The binder covered a surface made largely of beta strands on an ABC transporter permease from the Bacillus cereus group, whose sequence here may represent a single domain. An exposed strand edge offered backbone hydrogen bonds, with hydrophobic side chains on either side.

Target: MEHEEYFHIHSNQKSNSLPREKPMSIESKHDCLEEVNPKIPFCCTVNVPHGFQYVPNETHKIAYNLDCISVVEEKCRKIIQVDGCGPVEVTLNLLKVVGCIPYITNATVEGQCGSNCECNPHGKHSISVCCSGSICVNNVLKCSIECLPHYEIDCHHVVISDFTVKQLQEQGCQMLRFTGIIEFKHIPHG

Starting minibinder, 63 residues: MEKQKQYEFKYGGKRLYLDNFGDDEVSIEELILLIALAFALFFNNDDDDDFDDDDFEIVEYRR

Backbone model:
Amino acid sequence: MEHEEYFHIHSNQKSNSLPREKPMSIESKHDCLEEVNPKIPFCCTVNVPHGFQYVPNETHKIAYNLDCISVVEEKCRKIIQVDGCGPVEVTLNLLKVVGCIPYITNATVEGQCGSNCECNPHGKHSISVCCSGSICVNNVLKCSIECLPHYEIDCHHVVISDFTVKQLQEQGCQMLRFTGIIEFKHIPHG
Amino acid sequence: MEKQKQYEFKYGGKRLYLDNFGDDEVSIEELILLIALAFALFFNNDDDDDFDDDDFEIVEYRR
């Protein structure tokens, strides 16, 4: 009976600020303020129905879609100090991933069927609780003075690591917190 | 916990990836239920509303 599974999980992501008045043909020379970071943490929290307990030794699955992220190139400027010449402006090429990754993940909980008698001699029933969200991605994968290599995103370039499920209790409510890291791999050295 | 297996699931020109964490066993029933829910949540637009098992592909990846 899946059709009654229905939890919404807040993500603290709404959307970025509104577009600026300038067209998105942004001049390519912003200051280089972002560091290379191919790792994006995510977090999702769901309530456990009353009368159920988290079963930590069962498998967990996470499903996600990569169609809503794009690889883009940007340019930024940086002032570096050159011995004997003083400050020099250089233009760096940034390989970025931007967009969102929608996902859903699950955990197993078990409990009694809640009738006036046990459903079996031990009275346990397992169900799956799901938690969904969307991961905002706006990350620099590579920064180079030289031309950037071609990079495409597919299943071999995205790894989910450090996946963890913790049980929390807050004011008599049981919750599960799912955390993990999305990492972009195999970034060319170009 | 470590990822054990990854799957690619294709239906109606759309695709999902699924990572399984935990032991090595995969419950096919739970896999299909989560994928169906994911399709409903991610792509509730131009596809018709009847998600059908006969029209999709599953590809398993190990890395």

Nothing was measured experimentally; all structures and binding effects were computational predictions.

The binder's second strand paired with the target's edge, its Y17, D19 and F21 bonding through the backbone to target Y64, I62 and H60, respectively. A binder helix carrying L34, L37 and F42 lay across target K61, I104 and their neighbors. Each step was compared with the running best, initially this design.

## Step 1: positions 15, 25 and 41

The mutations R to S at position 15, E to R at position 25 and L to N at position 41 ranked far lower. No reliable complex emerged. Binder R15 had made a backbone hydrogen bond with target N65, while E25 only grazed target T59, and L41 target I104 and S132. These modest contacts did not explain so large a drop.

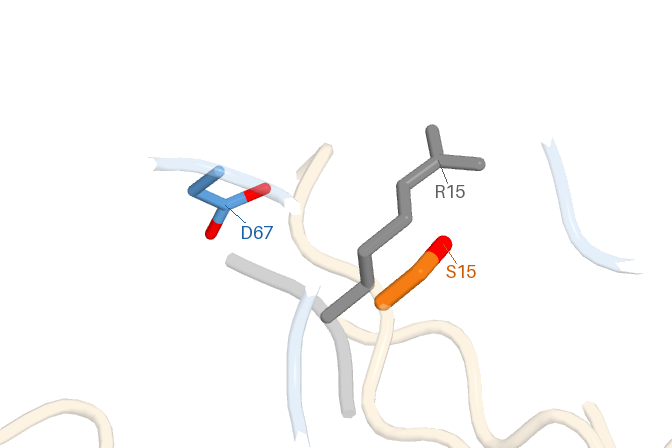
R to S at position 15 near target D67, with the old side chain gray, the new one orange and target residues blue. Throughout, dashed lines are the polar contacts of just the one model drawn; the discussion ignores those that don't recur across predictions.

## Step 2: positions 18 and 19

L to I at position 18 and D to L at position 19 left the ranking essentially unchanged. Binder I18 kept target A63 but released K61. L19 preserved the backbone pairing and traded aspartate's hydrogen bond to target Y64 for hydrophobic contact with I62 and I160. Gains and losses may have cancelled, and the mutations were not kept.

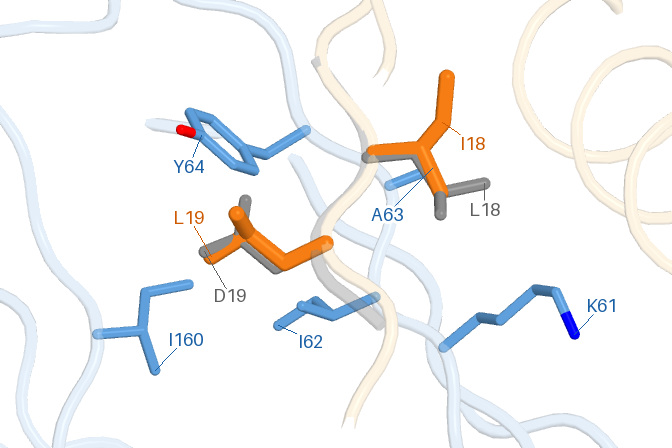
L to I at position 18 and D to L at position 19, with target K61, I62, A63, Y64 and I160.

## Step 3: positions 21 and 42

Changing F to Q at position 21 and F to L at position 42 was expected to reduce affinity sharply. The binder could not be placed with confidence. Its F21 had rested against target I62, I160 and F163, a greasy patch ill suited to an amide, and its F42 had spanned target Y64, N65, P102 and Y103. Either ring's loss could have mattered.

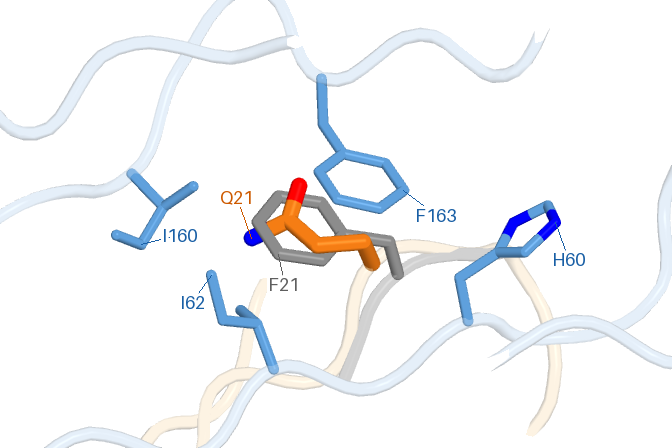
F to Q at position 21, with target H60, I62, I160 and F163.

## Step 4: positions 19 and 42

With D to L at position 19 and F to L at position 42, the design ranked far lower. Its placement was again uncertain. Since binder L19 had been tolerated in step 2, suspicion fell on the smaller side chain at position 42, although L19 had then been accompanied by I18.

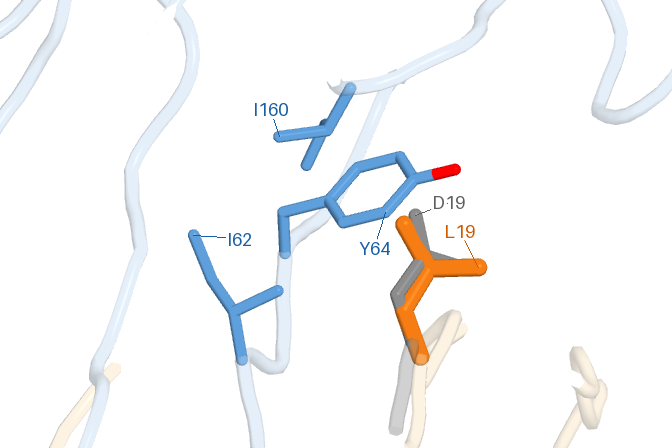
D to L at position 19, with target I62, Y64 and I160.

## Step 5: positions 17, 42 and 63

Y to D at position 17, F to Y at position 42 and R to E at position 63 brought a steep fall in rank. No dependable complex was predicted. Binder Y17 had covered target Y64, L66 and C155, a mostly nonpolar surface that a short carboxylate would probably cover poorly. Position 42 also gained a hydroxyl, and position 63, at the fringe near target H156, reversed its charge.

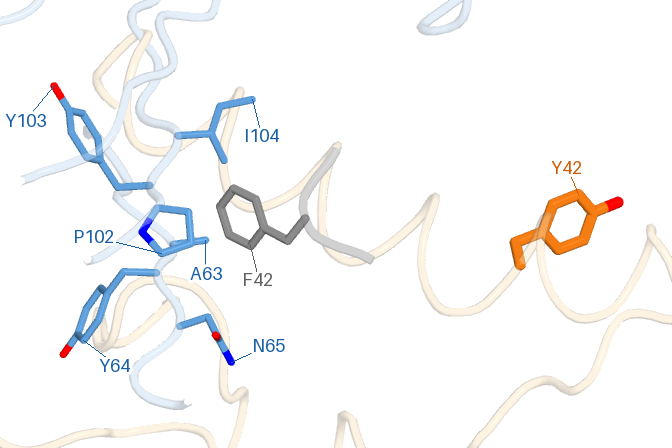
F to Y at position 42, with the variant laid onto the earlier pose beside target Y64, N65, P102, Y103 and I104.

## Step 6: positions 16 and 42

The pair L to N at position 16 and F to Y at position 42 ranked lower. Binder N16 hydrogen-bonded to target N65, which leucine had simply leaned against, but Y42 retained only P102 of the phenylalanine's partners. The binder shifted, its M1 left target F163, and its D24 approached the like charge of target E58. The added hydroxyl may have been hard to accommodate.

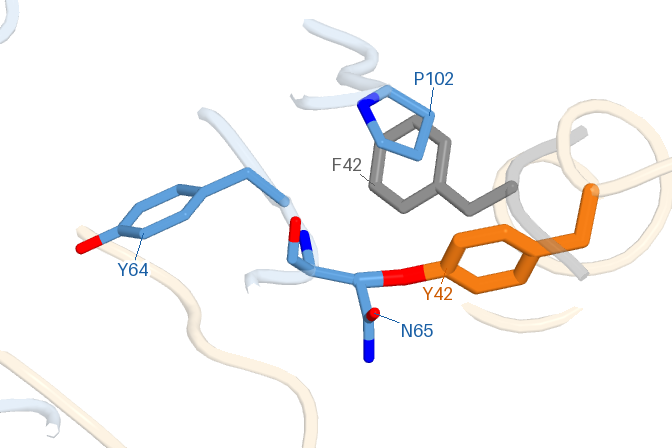
F to Y at position 42, with the old binder laid onto the new pose beside target Y64, N65 and P102.

## Step 7: positions 16 and 61

Reduced affinity was expected from L to T at position 16 with Y to N at position 61. Binder T16 no longer packed against target N65, and N61 merely brushed target C155, where tyrosine had covered both C155 and H156. The hydrogen bond from binder D19 to target Y64 also disappeared. Both smaller, polar side chains probably buried less surface.

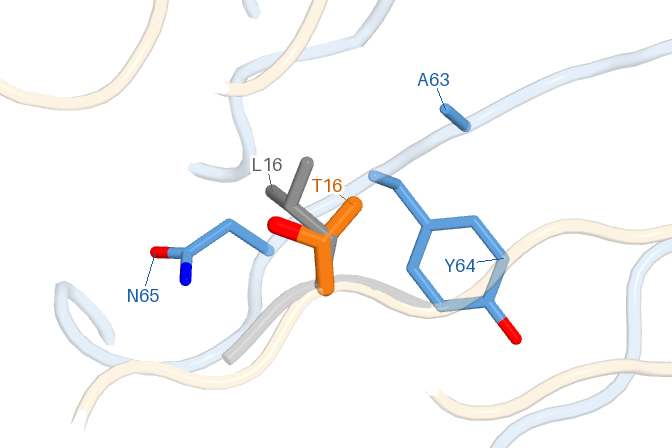
L to T at position 16, with target A63, Y64 and N65.

## Step 8: positions 21 and 25

F to Q at position 21, this time with E to P at position 25, ranked far lower. The prediction settled on no trustworthy arrangement. As in step 3, the binder lacked its ring against target I62, I160 and F163, though proline could also have distorted the loop near target T59.

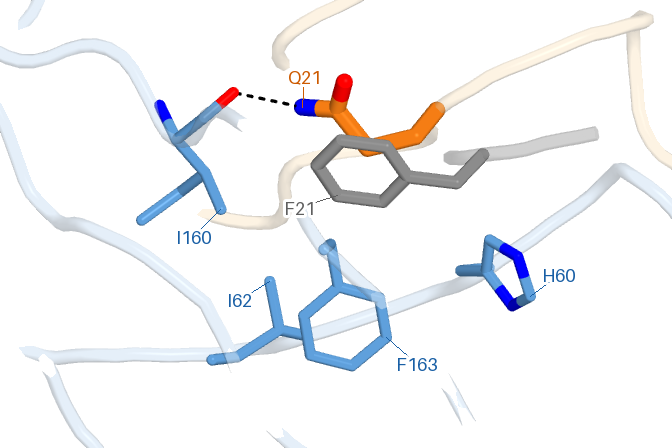
F to Q at position 21 beside target H60, I62, I160 and F163.

## Step 9: positions 28, 34 and 63

Together, I to L at position 28, L to F at position 34 and R to Q at position 63 were expected to enhance affinity. Binder F34 kept leucine's contacts with target K61 and I104 and extended to A63, T105 and N106. Neither L28 nor Q63 touched the target steadily. The broader ring was the likeliest contributor, though it was not tested alone. All three mutations entered the running best.

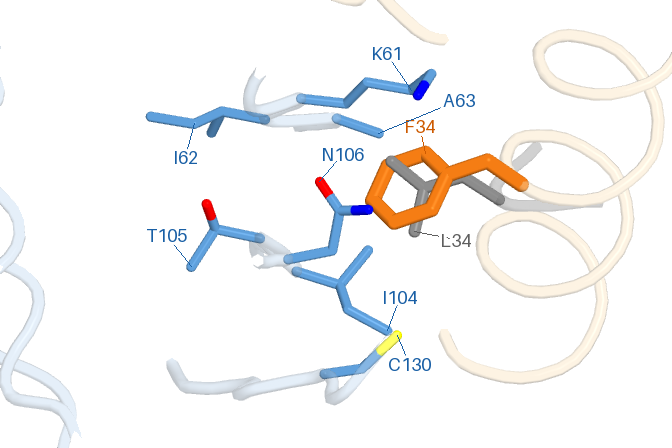
L to F at position 34, with target K61, A63, I104, T105 and N106.

## Step 10: positions 4, 16 and 34

The rank held about level after Q to E at position 4, L to F at position 16 and F to W at position 34. Binder W34 met the same target residues as phenylalanine, F16 still lay against target N65, and position 4 stayed clear of the interface. Larger rings apparently fitted but added little, so the running best stood.

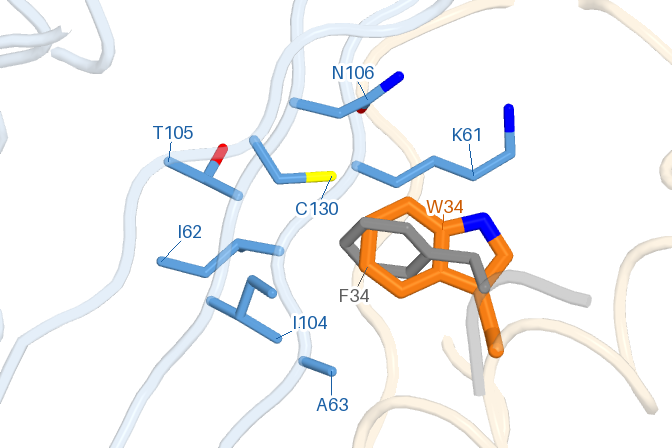
F to W at position 34, with target K61, A63, I104, T105 and N106.

## Step 11: positions 15, 21 and 34

A variant with R to Y at position 15, F to L at position 21 and F to Q at position 34 ranked much lower. Its binding mode was unresolved. The binder had given up rings facing both target F163 and target I104, as well as the arginine near target N65. Leucine preserved hydrophobicity at position 21, but its adequacy could not be judged in this company.

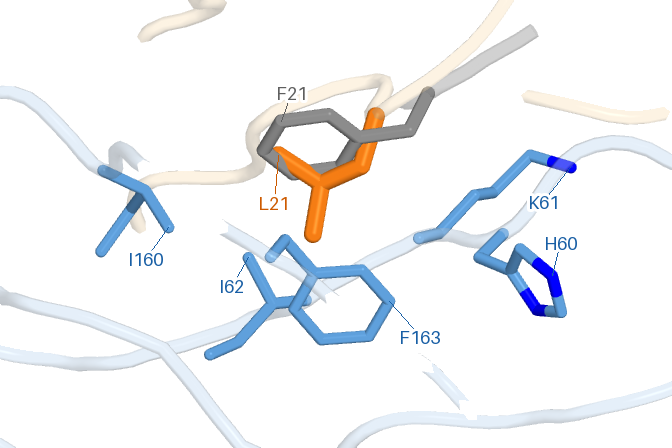
F to L at position 21, with target H60, I62, I160 and F163.

## Step 12: positions 17, 18 and 31

Y to R at position 17, L to E at position 18 and L to M at position 31 were expected to reduce affinity greatly. No convincing complex formed in the model. Binder L18 had lain against target K61, which L31 only skimmed. Glutamate might have paired with that lysine, but charges replacing hydrophobic side chains in the pairing strand seemed poorly tolerated, particularly considering the loss of binder Y17 in step 5 too.

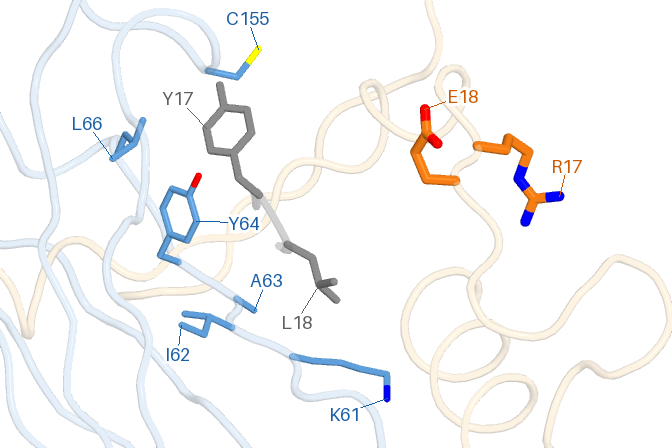
Y to R at position 17 and L to E at position 18, laid onto the earlier pose beside target K61, A63, Y64, L66 and C155.

## Step 13: positions 15, 30 and 42

The design ranked far lower with R to N at position 15, E to P at position 30 and F to Y at position 42. It had no well-defined position on the target. Binder E30 had sat close to target K61, and proline, lacking a backbone amide hydrogen, may have disrupted its helix. The changes beside target N65 and P102 could equally have contributed.

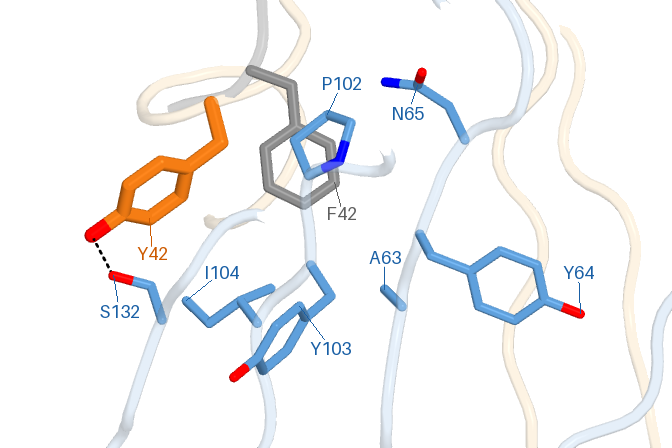
F to Y at position 42, with target Y64, N65, P102, Y103 and I104.

## Step 14: positions 1 and 20

M to G at position 1 and N to A at position 20 made no appreciable difference to the ranking. Binder G1 lost methionine's contacts with target H60, F163 and V165, including a backbone hydrogen bond to F163. A20 remained peripheral, and binder D24 gained a backbone hydrogen bond with target T59. The terminal contacts thus appeared dispensable, but the variant was not carried forward.

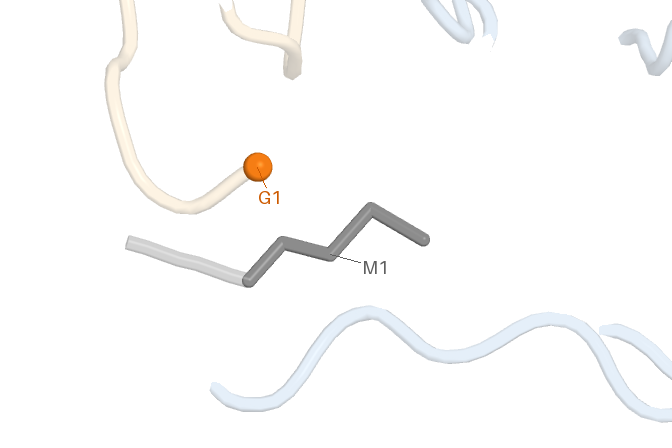
M to G at position 1, with the old binder laid onto the new pose and no target residue close enough to draw.

## Step 15: positions 37 and 45

L to K at position 37 with N to I at position 45 ranked higher. Binder K37 touched target C130 as well as I104, whereas leucine in the running best reached only I104. Lysine's long hydrocarbon stem could plausibly cover this surface while leaving its charge in water. I45 made no lasting target contact, though an indirect effect was possible. Both mutations joined the running best.

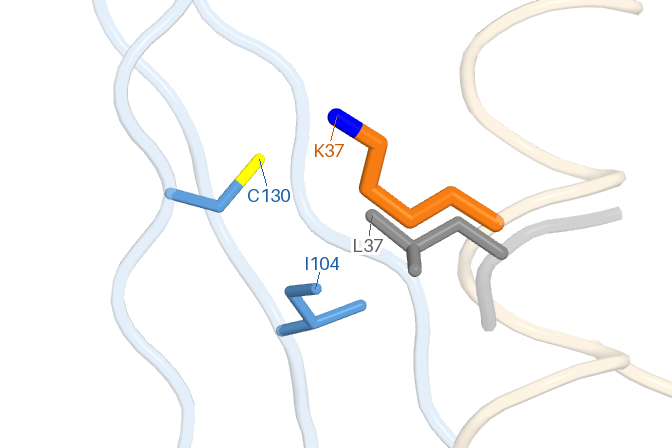
L to K at position 37, with target I104 and C130.

## Step 16: positions 18 and 19

L to I at position 18 and D to L at position 19, repeated on the newer running best, ranked far lower. Binder I18 took over Y17's former partners, target Y64, L66 and C155, while L19 moved to target A63 and lost its backbone pairing with I62. The strand had apparently slipped by one residue. Aspartate's hydrogen bond to target Y64 may have helped set the register, though the contacts did not explain why step 2 had differed.

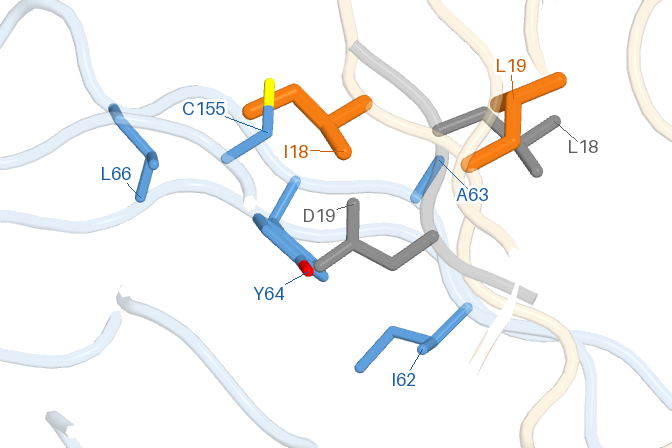
L to I at position 18 and D to L at position 19, with the old binder laid onto the new pose beside target I62, A63, Y64, L66 and C155.

## Step 17: positions 21, 26 and 42

The combination of F to Q at position 21, V to I at position 26 and F to L at position 42 was expected to reduce affinity. Binder Q21 kept its backbone bond to target H60 but lost I62 and I160, and L42 lost target Y64. Binder I26 settled against target T59 and K61. Unlike in step 3, a defined complex survived, perhaps supported by I26 or the mutations carried forward since.

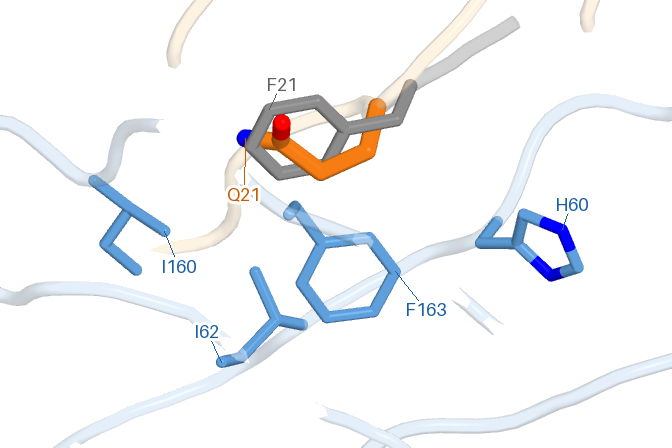
F to Q at position 21, shown with target H60, I62, I160 and F163.

## The resulting design

The best design overall came from step 15: MEKQKQYEFKYGGKRLYLDNFGDDEVSLEELILFIAKAFALFFNIDDDDDFDDDDFEIVEYRQ

It carried L28, F34, Q63, K37 and I45, ranked far higher than the starting binder and had a confidently predicted interface.

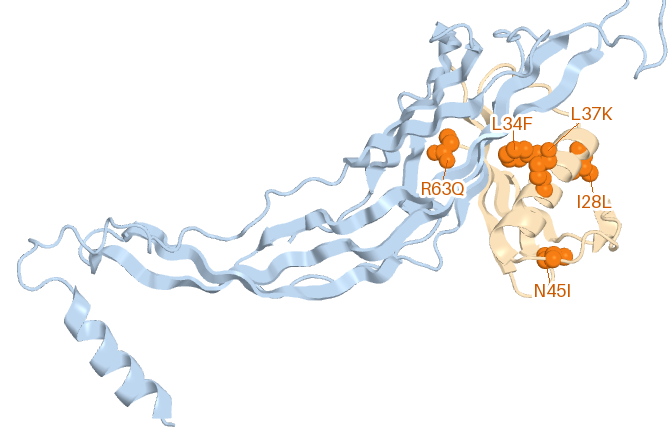
The final complex, with the target pale blue, the binder pale orange and side chains that differ from the start as orange spheres.

The predictions favored a binder strand held in register along target H60, I62 and Y64, with hydrophobic cover on both sides. On the binder, that meant Y17 over target Y64, L66 and C155, D19 hydrogen-bonded to target Y64, and F21 against target I62, I160 and F163. A bulky nonpolar residue at position 16 and tyrosine at position 61 appeared to suit the margins.

In the binder helix, they favored F or W at position 34 over target A63 and I104, phenylalanine at position 42 beside target P102 and Y103, and a long side chain such as lysine at position 37. Binder E30 supplied a salt bridge to target K61. Although mutations were only ever tested in combination, the predictions argued against charges at binder positions 17 and 18, glutamine at 21 or 34, leucine or tyrosine at 42, and proline at 25 or 30.